Researcher: The target is a bacterial acyltransferase: MVLGDNFAVHTSIKIICFNNIIFGKNVLIGWEVFIMDTAFHSIVDKKTGEDVGEVSAPIIIGDNCWIGSKVDILKGARLPNNCIVGFGSLLTKDYGFPEYCVVAGNPPKVIKMGVYRDPER

The starting minibinder is: MRRRKRGIELEVLPRPDGYAAVVLTLYEYRPGERPRRLARREAVFPPGAPVAEAEAAVEEFFRRLRAQ

In silico complex, binder last:
Amino acid sequence: MVLGDNFAVHTSIKIICFNNIIFGKNVLIGWEVFIMDTAFHSIVDKKTGEDVGEVSAPIIIGDNCWIGSKVDILKGARLPNNCIVGFGSLLTKDYGFPEYCVVAGNPPKVIKMGVYRDPER
Amino acid sequence: MRRRKRGIELEVLPRPDGYAAVVLTLYEYRPGERPRRLARREAVFPPGAPVAEAEAAVEEFFRRLRAQ
């Protein structure tokens, strides 16, 4: 687990790291955020008997991201630099979000473009 | 056979006095078993303390654990 410079967090957060979780610089995390890079258990395809996907996958949060309160971030999630995640969102994978956006919901979607949180304010 | 895996749980918990408790737990599990706690440490920080200080406490905690 890697924490970039100026990592700011409110209380009531939990981060569970069994693979790798990387935070860039100036990341802000709100209250009641849960971040976990593993499902602990395999999912098995009914037809083939084979494992589906990976049990664990890295989580990468770019520079200057703002994670809203009550956000859950699961294995394989990725945010580029300068993203805002709206209150109560669920991130379960890499959705390919662009920089300088607000994403929100379950499933999360881009709800605004061309915006960011200024870490100096 | 799958080998055992180790992971870290980081919690930042509120305290009544306005300080924050940074709690680190080292876990171990094997596939098909519940995670087992190997070690747990707590450090208390004043309001607004940077988490980088908490990360240093984490590293010191695991350093001491390995020295046992």
């Amino acid at each position: 687990m890697v924490l970039g410079d100026n990592f700011a967090v409110h209380t009531s957060i939990k981060i569970i790291c069994f693979n790798n979780i990387i935070f860039g610089k100036n990341v802000l995390i709100g209250w009641e955020v849960f971040i976990m890079d593993t499902a602990f258990h395999s999912i098995v395809d009914k037809k083939t008997g084979e494992d589906v996907g990976e049990v664990s996958a890295p989580i990468i949060i770019g520079d200057n991201c703002w994670i809203g309160s009550k956000v859950d971030i699961l294995k394989g999630a990725r945010l580029p630099n300068n993203c805002i995640v709206g209150f109560g969102s669920l991130l379960t994978k890499d959705y390919g979000f662009p920089e300088y956006c607000v994403v929100a919901g379950n499933p999360p979607k881009v709800i605004k473009m061309g915006v960011y949180r200024d870490p100096e304010r | 056979m799958r080998r055992r895996k180790r992971g870290i749980e980081l919690e930042v918990l509120p305290r009544p006095d306005g300080y924050a408790a940074v709690v680190l737990t080292l876990y171990e599990y094997r596939p098909g078993e519940r995670p087992r706690r190997l070690a747990r440490r707590e450090a208390v920080f004043p309001p607004g303390a940077p988490v980088a200080e908490a990360e240093a406490a984490v590293e010191e905690f695991f350093r001491r654990l390995r020295a046992q």

All structures and effects on binding here are computed predictions, untested by experiment.

Binder Arg6 and Gly7 graze target Phe18, and binder Val51 rests on target Phe7. What consequence does Arg6→Met + Gly7→Val + Val51→His have for binding?

Modeller: Predicted binding becomes weaker, so the starting design remains the baseline. Met6 and Val7 make only light contact, while His51 leaves target Phe7 for Ala8 and Leu28. A larger residue may fit poorly there.

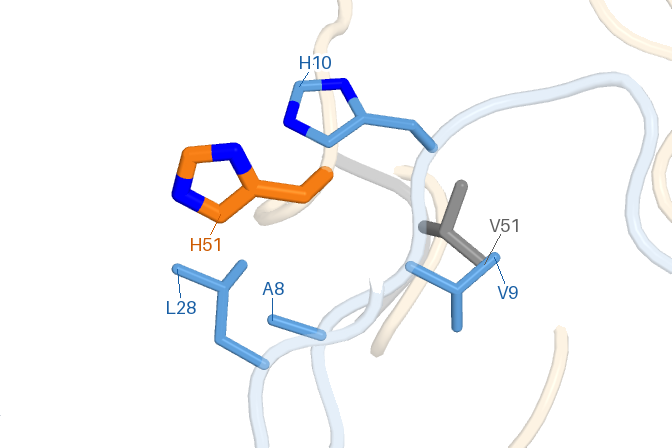
Val51→His (old side chain gray, new orange) near target Ala8, Val9, His10 and Leu28 (blue), with the old binder overlaid on the new pose. Dashes in these pictures mark polar contacts in a single prediction; the text counts only contacts that most of the models share.

Researcher: Binder Ile8 pairs backbones with target Cys17, Glu9 lies against target Lys14, and Leu13 brushes target Thr11 and Ser12. Does Ile8→Glu + Glu9→Leu + Leu13→Val reduce affinity?

Modeller: No, predicted affinity seems steady, and the baseline stays. Those contacts persist, and Glu8 adds a hydrogen bond to the backbone of target Met1. Backbone pairing may make this strand fairly tolerant.

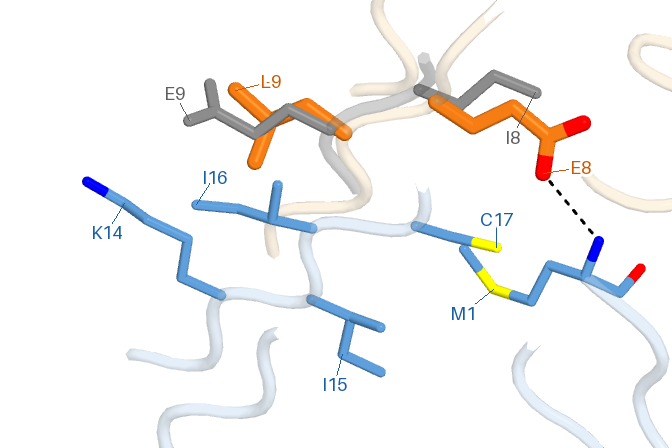
Ile8→Glu + Glu9→Leu near target Met1, Lys14 and Cys17.

Researcher: Binder Pro14 sits on target Thr11, while Arg6 and Pro35 skim target Phe18 and Phe40, respectively. What happens in the Arg6→Phe + Pro14→Ser + Pro35→Glu mutant?

Modeller: Predicted binding drops sharply. No reliable bound arrangement emerges, so contacts cannot explain it, though losing two prolines may loosen the binder.

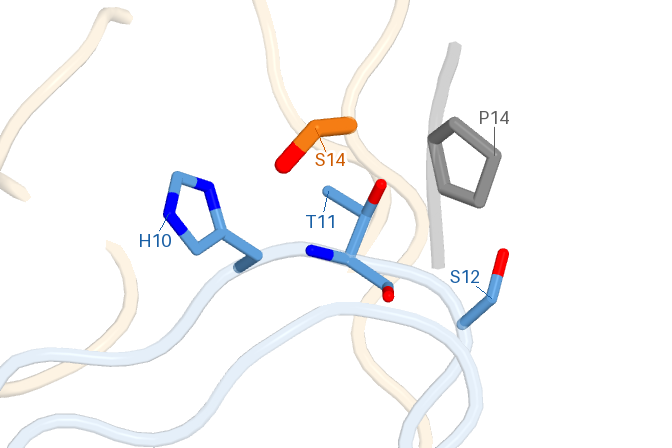
Pro14→Ser overlaid on the earlier pose, near target His10, Thr11 and Ser12.

Researcher: Binder Leu10 nestles against target Met1 and Ile15, Tyr29 covers target Phe18 and Phe40, and Lys5 grazes that Phe18. Tell me plainly whether Lys5→Ile + Leu10→Gly + Tyr29→Val helps or harms.

Modeller: It harms predicted binding greatly and leaves the binder's placement uncertain. Shrinking positions 10 and 29 probably strips packing from two hydrophobic patches.

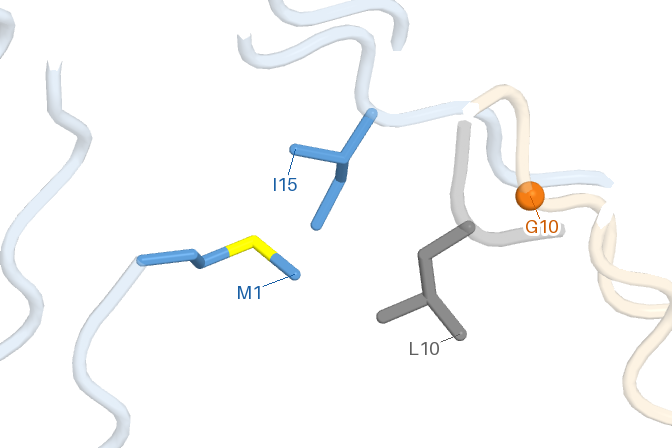
Leu10→Gly overlaid on the earlier pose, near target Met1 and Ile15.

Researcher: Binder Pro14 meets target Thr11, Tyr27 brushes target Phe18, and Tyr29 covers target Phe18 and Phe40. What does Pro14→Ala + Tyr27→Gln + Tyr29→Asn do?

Modeller: Binding is expected to weaken. The new contacts are uncertain, but small amides plausibly cover the target's phenylalanines poorly.

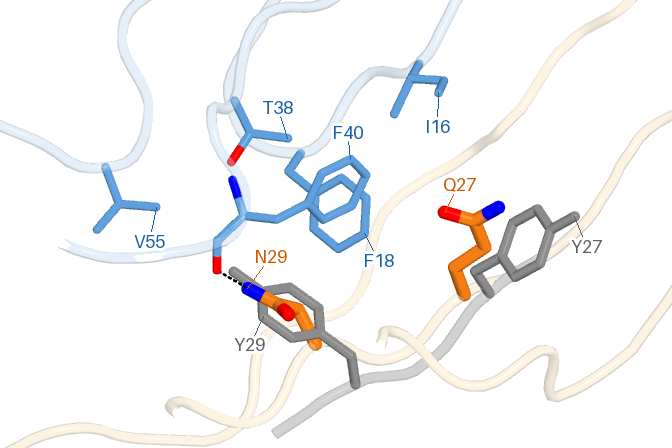
Tyr27→Gln + Tyr29→Asn near target Phe18 and Phe40.

Researcher: Binder Glu9 and Glu11 lie against target Lys14, and Glu55 just reaches target Leu3. Does Glu9→Arg + Glu11→Asp + Glu55→Phe reduce affinity?

Modeller: No, modelled affinity seems steady, and the baseline stays. Arg9 contacts target Lys14 and Ile16, bringing like charges close, Asp11 makes little contact, and Phe55 presses on target Leu3. Gains and losses may cancel.

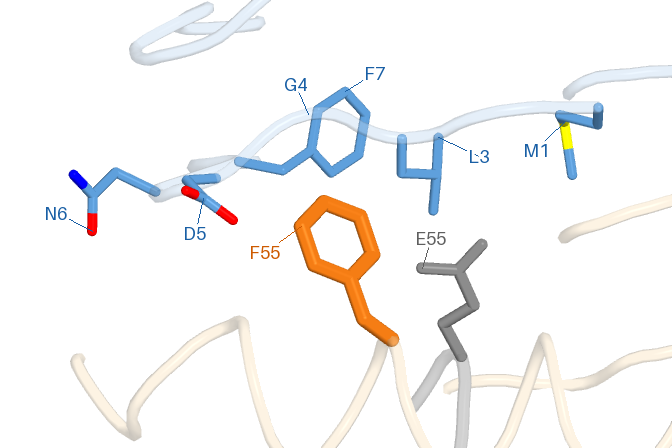
Glu55→Phe near target Leu3, Gly4 and Asp5.

Researcher: Binder Tyr29 covers target Phe18 and Phe40, while binder Ala43 and Val58 have no stable contact. What happens with Tyr29→Lys + Ala43→Arg + Val58→Met?

Modeller: Predicted binding goes up, and this becomes the baseline. Lys29 still lies on both rings, presumably through its long hydrocarbon stem. Arg43 stays off the interface, while Met58 reaches target Met1 and Leu3, which may contribute.

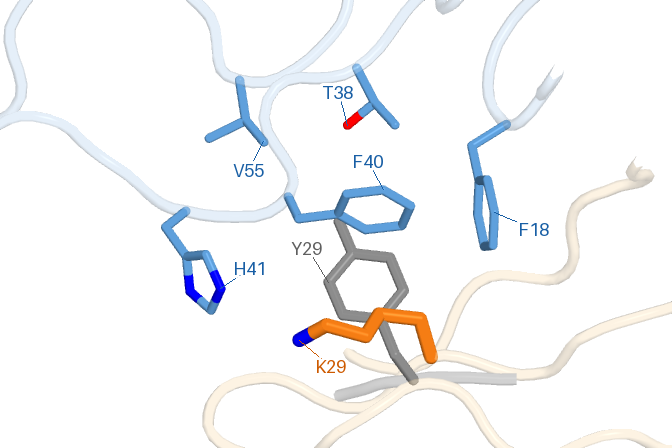
Tyr29→Lys near target Phe18 and Phe40.

Researcher: Binder Gly7 skims target Cys17 and Phe18, Glu9 contacts target Lys14 and Ile16, and Lys29 spans both target rings. Does Gly7→Ala + Glu9→Phe + Lys29→Gln help or harm?

Modeller: It harms predicted binding severely. Ala7 gains packing against target Phe18, but Phe9 loses target Lys14, and Gln29 only grazes that Phe18. Either loss could matter.

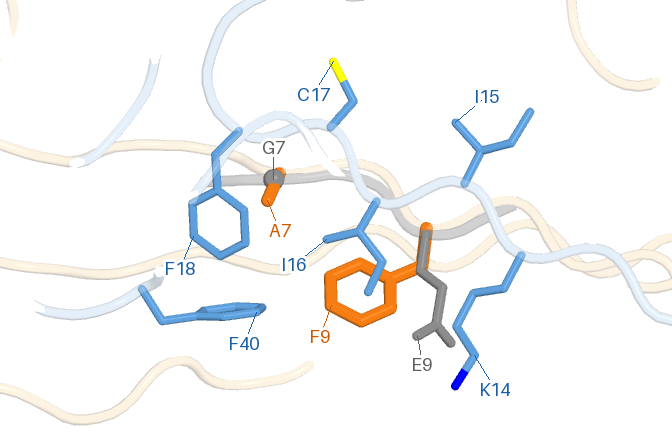
Gly7→Ala + Glu9→Phe near target Lys14, Ile16 and Phe18.

Researcher: In the binder's helix, Val51 contacts target Phe7, Glu55 target Leu3, and Met58 target Met1 and Leu3. Phe61 has no steady partner. What follows from Val51→Gly + Glu55→Lys + Met58→Val + Phe61→Ala?

Modeller: Computed binding becomes stronger, giving a new baseline. Gly51 skims the target, Lys55 lies along target Leu3 and Gly4, Val58 keeps methionine's partners, and Ala61 stays clear. Binder Pro50 and Phe62 gain packing, and Glu9 forms a salt bridge with target Lys14. Smaller side chains may let the helix settle better.

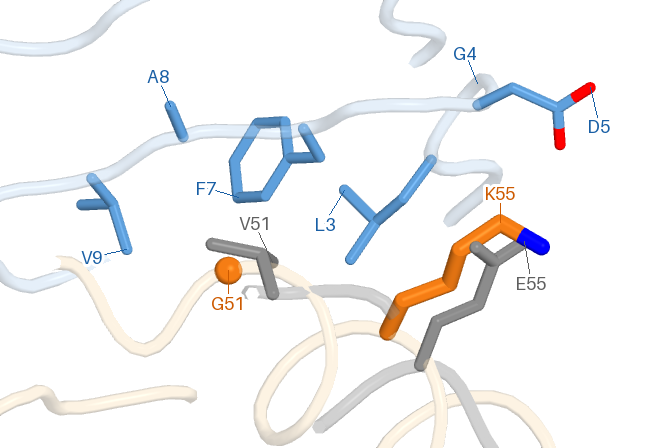
Val51→Gly + Glu55→Lys near target Leu3, Gly4 and Phe7.

Researcher: Binder Glu9 and Glu11 engage target Lys14, Ala20 brushes target Thr11, and Tyr27 rests on target Phe18. Does Glu9→Tyr + Glu11→Lys + Ala20→Asp + Tyr27→Asp reduce affinity?

Modeller: Yes, predicted affinity falls steeply, with no dependable placement. Removing both acids beside a lysine and putting an acid beside a phenylalanine are plausible causes.

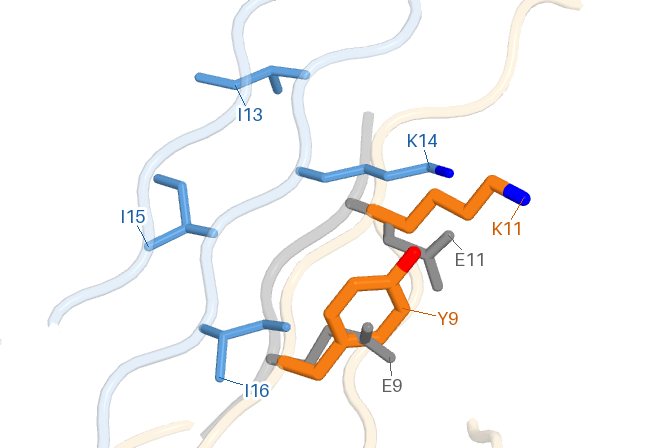
Glu9→Tyr + Glu11→Lys near target Lys14 and Ile16.

Researcher: Binder Leu10 contacts target Met1 and Ile15, Pro14 contacts target Thr11 and Ser12, and Gly51 skims target Phe7 through Val9. What happens with Leu10→Phe + Pro14→Ile + Gly51→Tyr?

Modeller: Binding is predicted to go down. Phe10 keeps its partners, while Ile14 and Tyr51 add hydrogen bonds to the target backbone. However, binder Val12 loses its backbone bond to target Ser12, and Pro50 loses target Val9. Added bulk may disturb the fit.

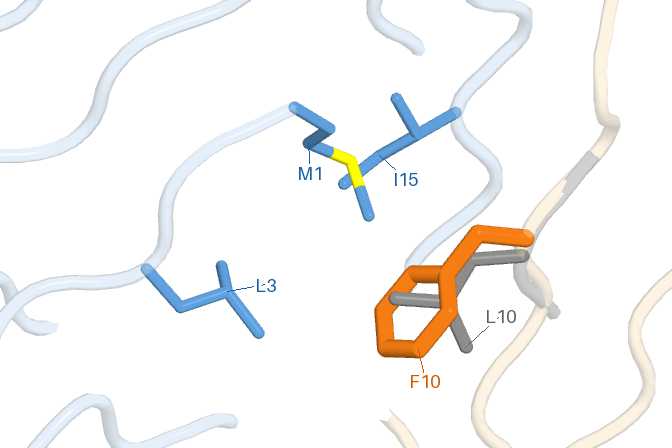
Leu10→Phe near target Met1, Leu3 and Ile15.

Researcher: Binder Leu10 has those same partners, Tyr27 meets target Phe18, and Pro50 meets target Val9. Does Leu10→Phe + Tyr27→Arg + Pro50→Ile help or harm?

Modeller: Neither, really, by prediction, so the baseline stays. Phe10 keeps target Ile15 but loses Met1, Arg27 only grazes target Phe18, and Ile50 forms a backbone bond with target Val9. Phenylalanine seems tolerable at 10, which points to positions 14 or 51 for the previous decline.

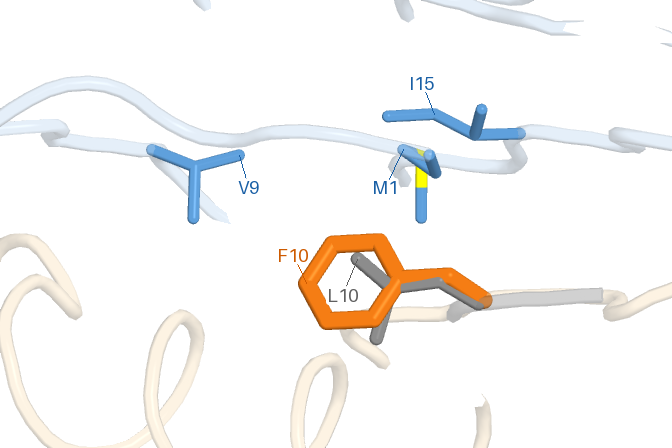
Leu10→Phe near target Met1, Val9 and Ile15.

Researcher: Binder Arg2 has no stable contact, Pro50 sits on target Val9, and Phe62 on target Met1. What consequence does Arg2→Pro + Pro50→Ala + Phe62→Arg have?

Modeller: Predicted binding becomes much stronger, and this is the new baseline. Pro2 stays clear, Ala50 and Arg62 touch only lightly, and binder Lys55 gains a salt bridge with target Asp5. The helix may sit more favorably, but the mutated residues' own contacts do not explain the gain.

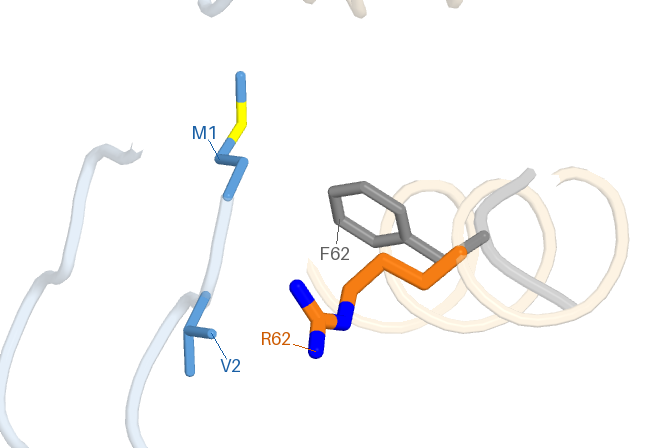
Phe62→Arg near target Met1 and Val2.

Researcher: Binder Lys5 grazes target Phe18, Glu9 and Glu11 engage target Lys14, and Pro14 meets target Thr11 and Ser12. Does Lys5→Leu + Glu9→Tyr + Glu11→Phe + Pro14→Glu reduce affinity?

Modeller: Yes, computed affinity decreases greatly. Leu5 loses contact, Phe11 keeps target Lys14, and Glu14 keeps only target Thr11. Tyr9 lies on target Ile16 and Phe18, without the salt bridge. Aromatic rings seem poor substitutes for these acids.

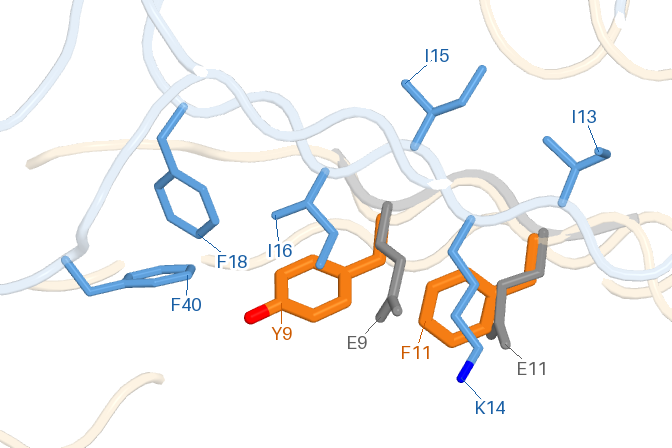
Glu9→Tyr + Glu11→Phe near target Lys14, Ile16 and Phe18.

Researcher: Binder Ile8 rests on target Met1, and Lys55 engages target Leu3 through Asp5. Binder Pro47 brushes target Val9, and Arg62 target Met1 and Val2. What happens with Ile8→Ala + Pro47→Glu + Lys55→Leu + Arg62→Val?

Modeller: Predicted binding goes far down. Glu47 reaches target Thr11, but Ala8 and Val62 lose target Met1. Leu55 still touches target Leu3 but cannot make lysine's hydrogen bond or salt bridge, probably a costly loss.

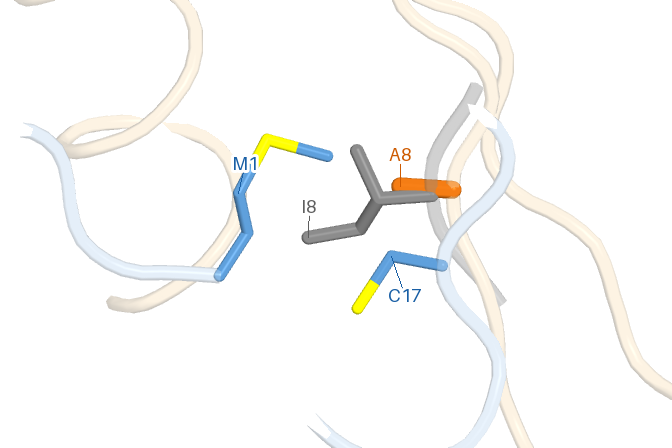
Ile8→Ala near target Met1 and Cys17.

Researcher: Binder Pro35 lies on target Phe18 and Phe40, while binder Lys5 and Arg62 keep their light contacts. Tell me whether Lys5→Phe + Pro35→Ala + Arg62→Phe helps or harms.

Modeller: It harms modelled binding. Phe5 settles on target Phe18 and Phe62 on target Met1, but Ala35 largely leaves both rings and Ile8 loses that Met1. The added aromatics apparently fail to compensate.

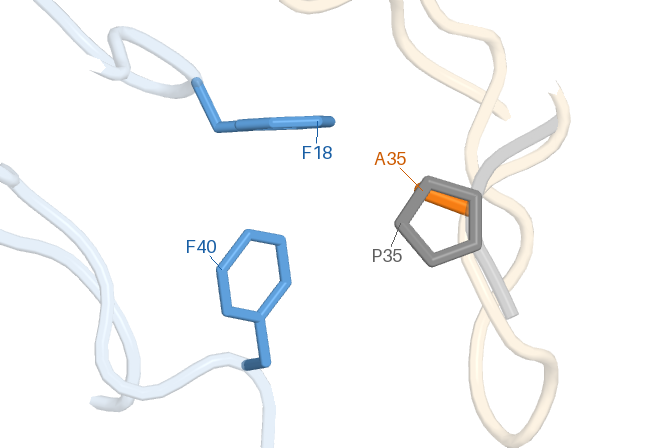
Pro35→Ala near target Phe18 and Phe40.

Researcher: Binder Val12 fits among target Val9, Thr11 and Ile13, pairing backbones with target Ser12 and Ile13. Binder Gly51 skims target Phe7 and Val9, and Arg62 target Met1 and Val2. What does Val12→Leu + Gly51→Met + Arg62→Gln do?

Modeller: Binding is expected to weaken. Met51 and Gln62 make fuller contact, but Leu12 keeps only its packing with target Val9 and backbone bond to target Ile13. Binder Ile8 and Leu10 also lose target Met1, suggesting a poorer strand fit.

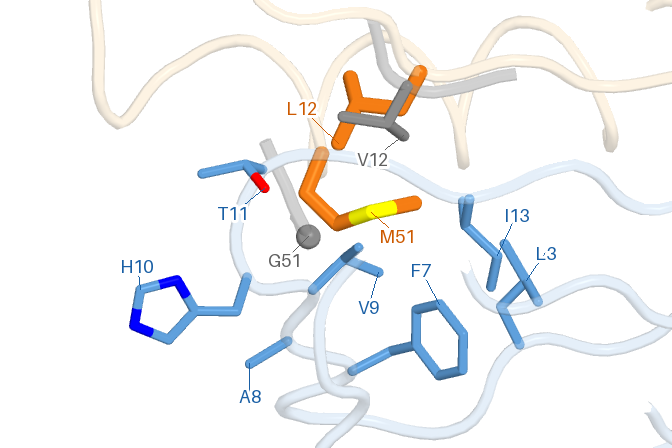
Val12→Leu + Gly51→Met near target Phe7, Val9, Thr11 and Ile13.

Researcher: Binder Arg37, Ala39 and Gly48 lack steady contacts, and Lys55 engages target Leu3 through Asp5. Does Arg37→Glu + Ala39→Asp + Gly48→Glu + Lys55→Arg reduce affinity?

Modeller: No, predicted affinity seems steady, and the baseline stays. Arg55 preserves lysine's hydrogen bond and salt bridge, so either base seems suitable. Binder Glu9 loses its salt bridge without an evident net cost.

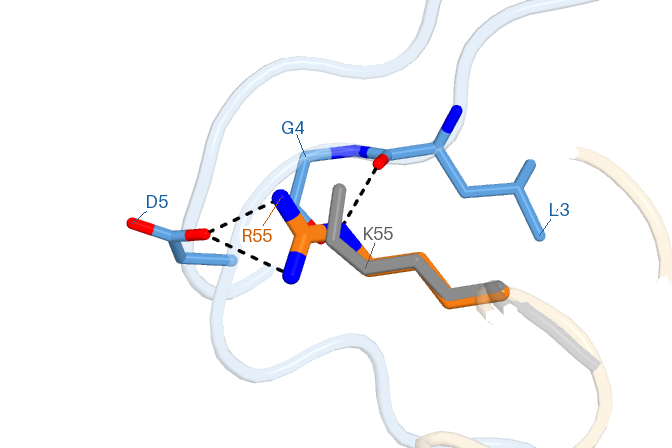
Lys55→Arg near target Leu3, Gly4 and Asp5.

Researcher: Which design is best overall?

Modeller: The one carrying Arg2→Pro + Tyr29→Lys + Ala43→Arg + Pro50→Ala + Val51→Gly + Glu55→Lys + Phe61→Ala + Phe62→Arg. It has a confidently modelled interface and is predicted to bind far better than the start: MPRRKRGIELEVLPRPDGYAAVVLTLYEKRPGERPRRLARRERVFPPGAAGAEAKAAVEEARRRLRAQ

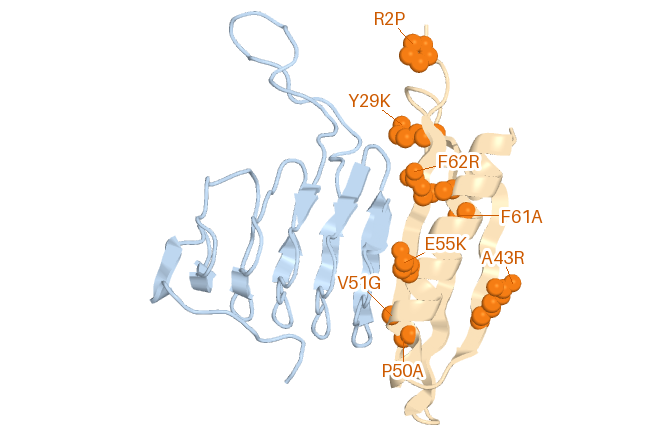
The final complex, with the target pale blue, the binder pale orange and changed side chains as orange spheres.

Researcher: What does this target want from a binder?

Modeller: The mutations come in groups, so individual preferences are inferences. The predictions favor a strand whose positions 8, 10 and 12 pair with the target backbone between Ser12 and Cys17. On that binder strand they favor a sizeable hydrophobic residue at 10, valine at 12 and proline at 14. Acids at 9 and 11 suit target Lys14, although position 9 also tolerates leucine or arginine.

Binder Tyr27, Lys29 and Pro35 cover the target's Phe18 and Phe40 patch. In the helix, the predictions favor glycine at 51, lysine or arginine at 55 for target Asp5, valine or methionine at 58 for target Met1 and Leu3, and possibly arginine at 62.

They disfavor aromatics at 9, glycine at 10, shorter side chains at 29, bulk at 51, and extra contacts gained at the expense of strand pairing.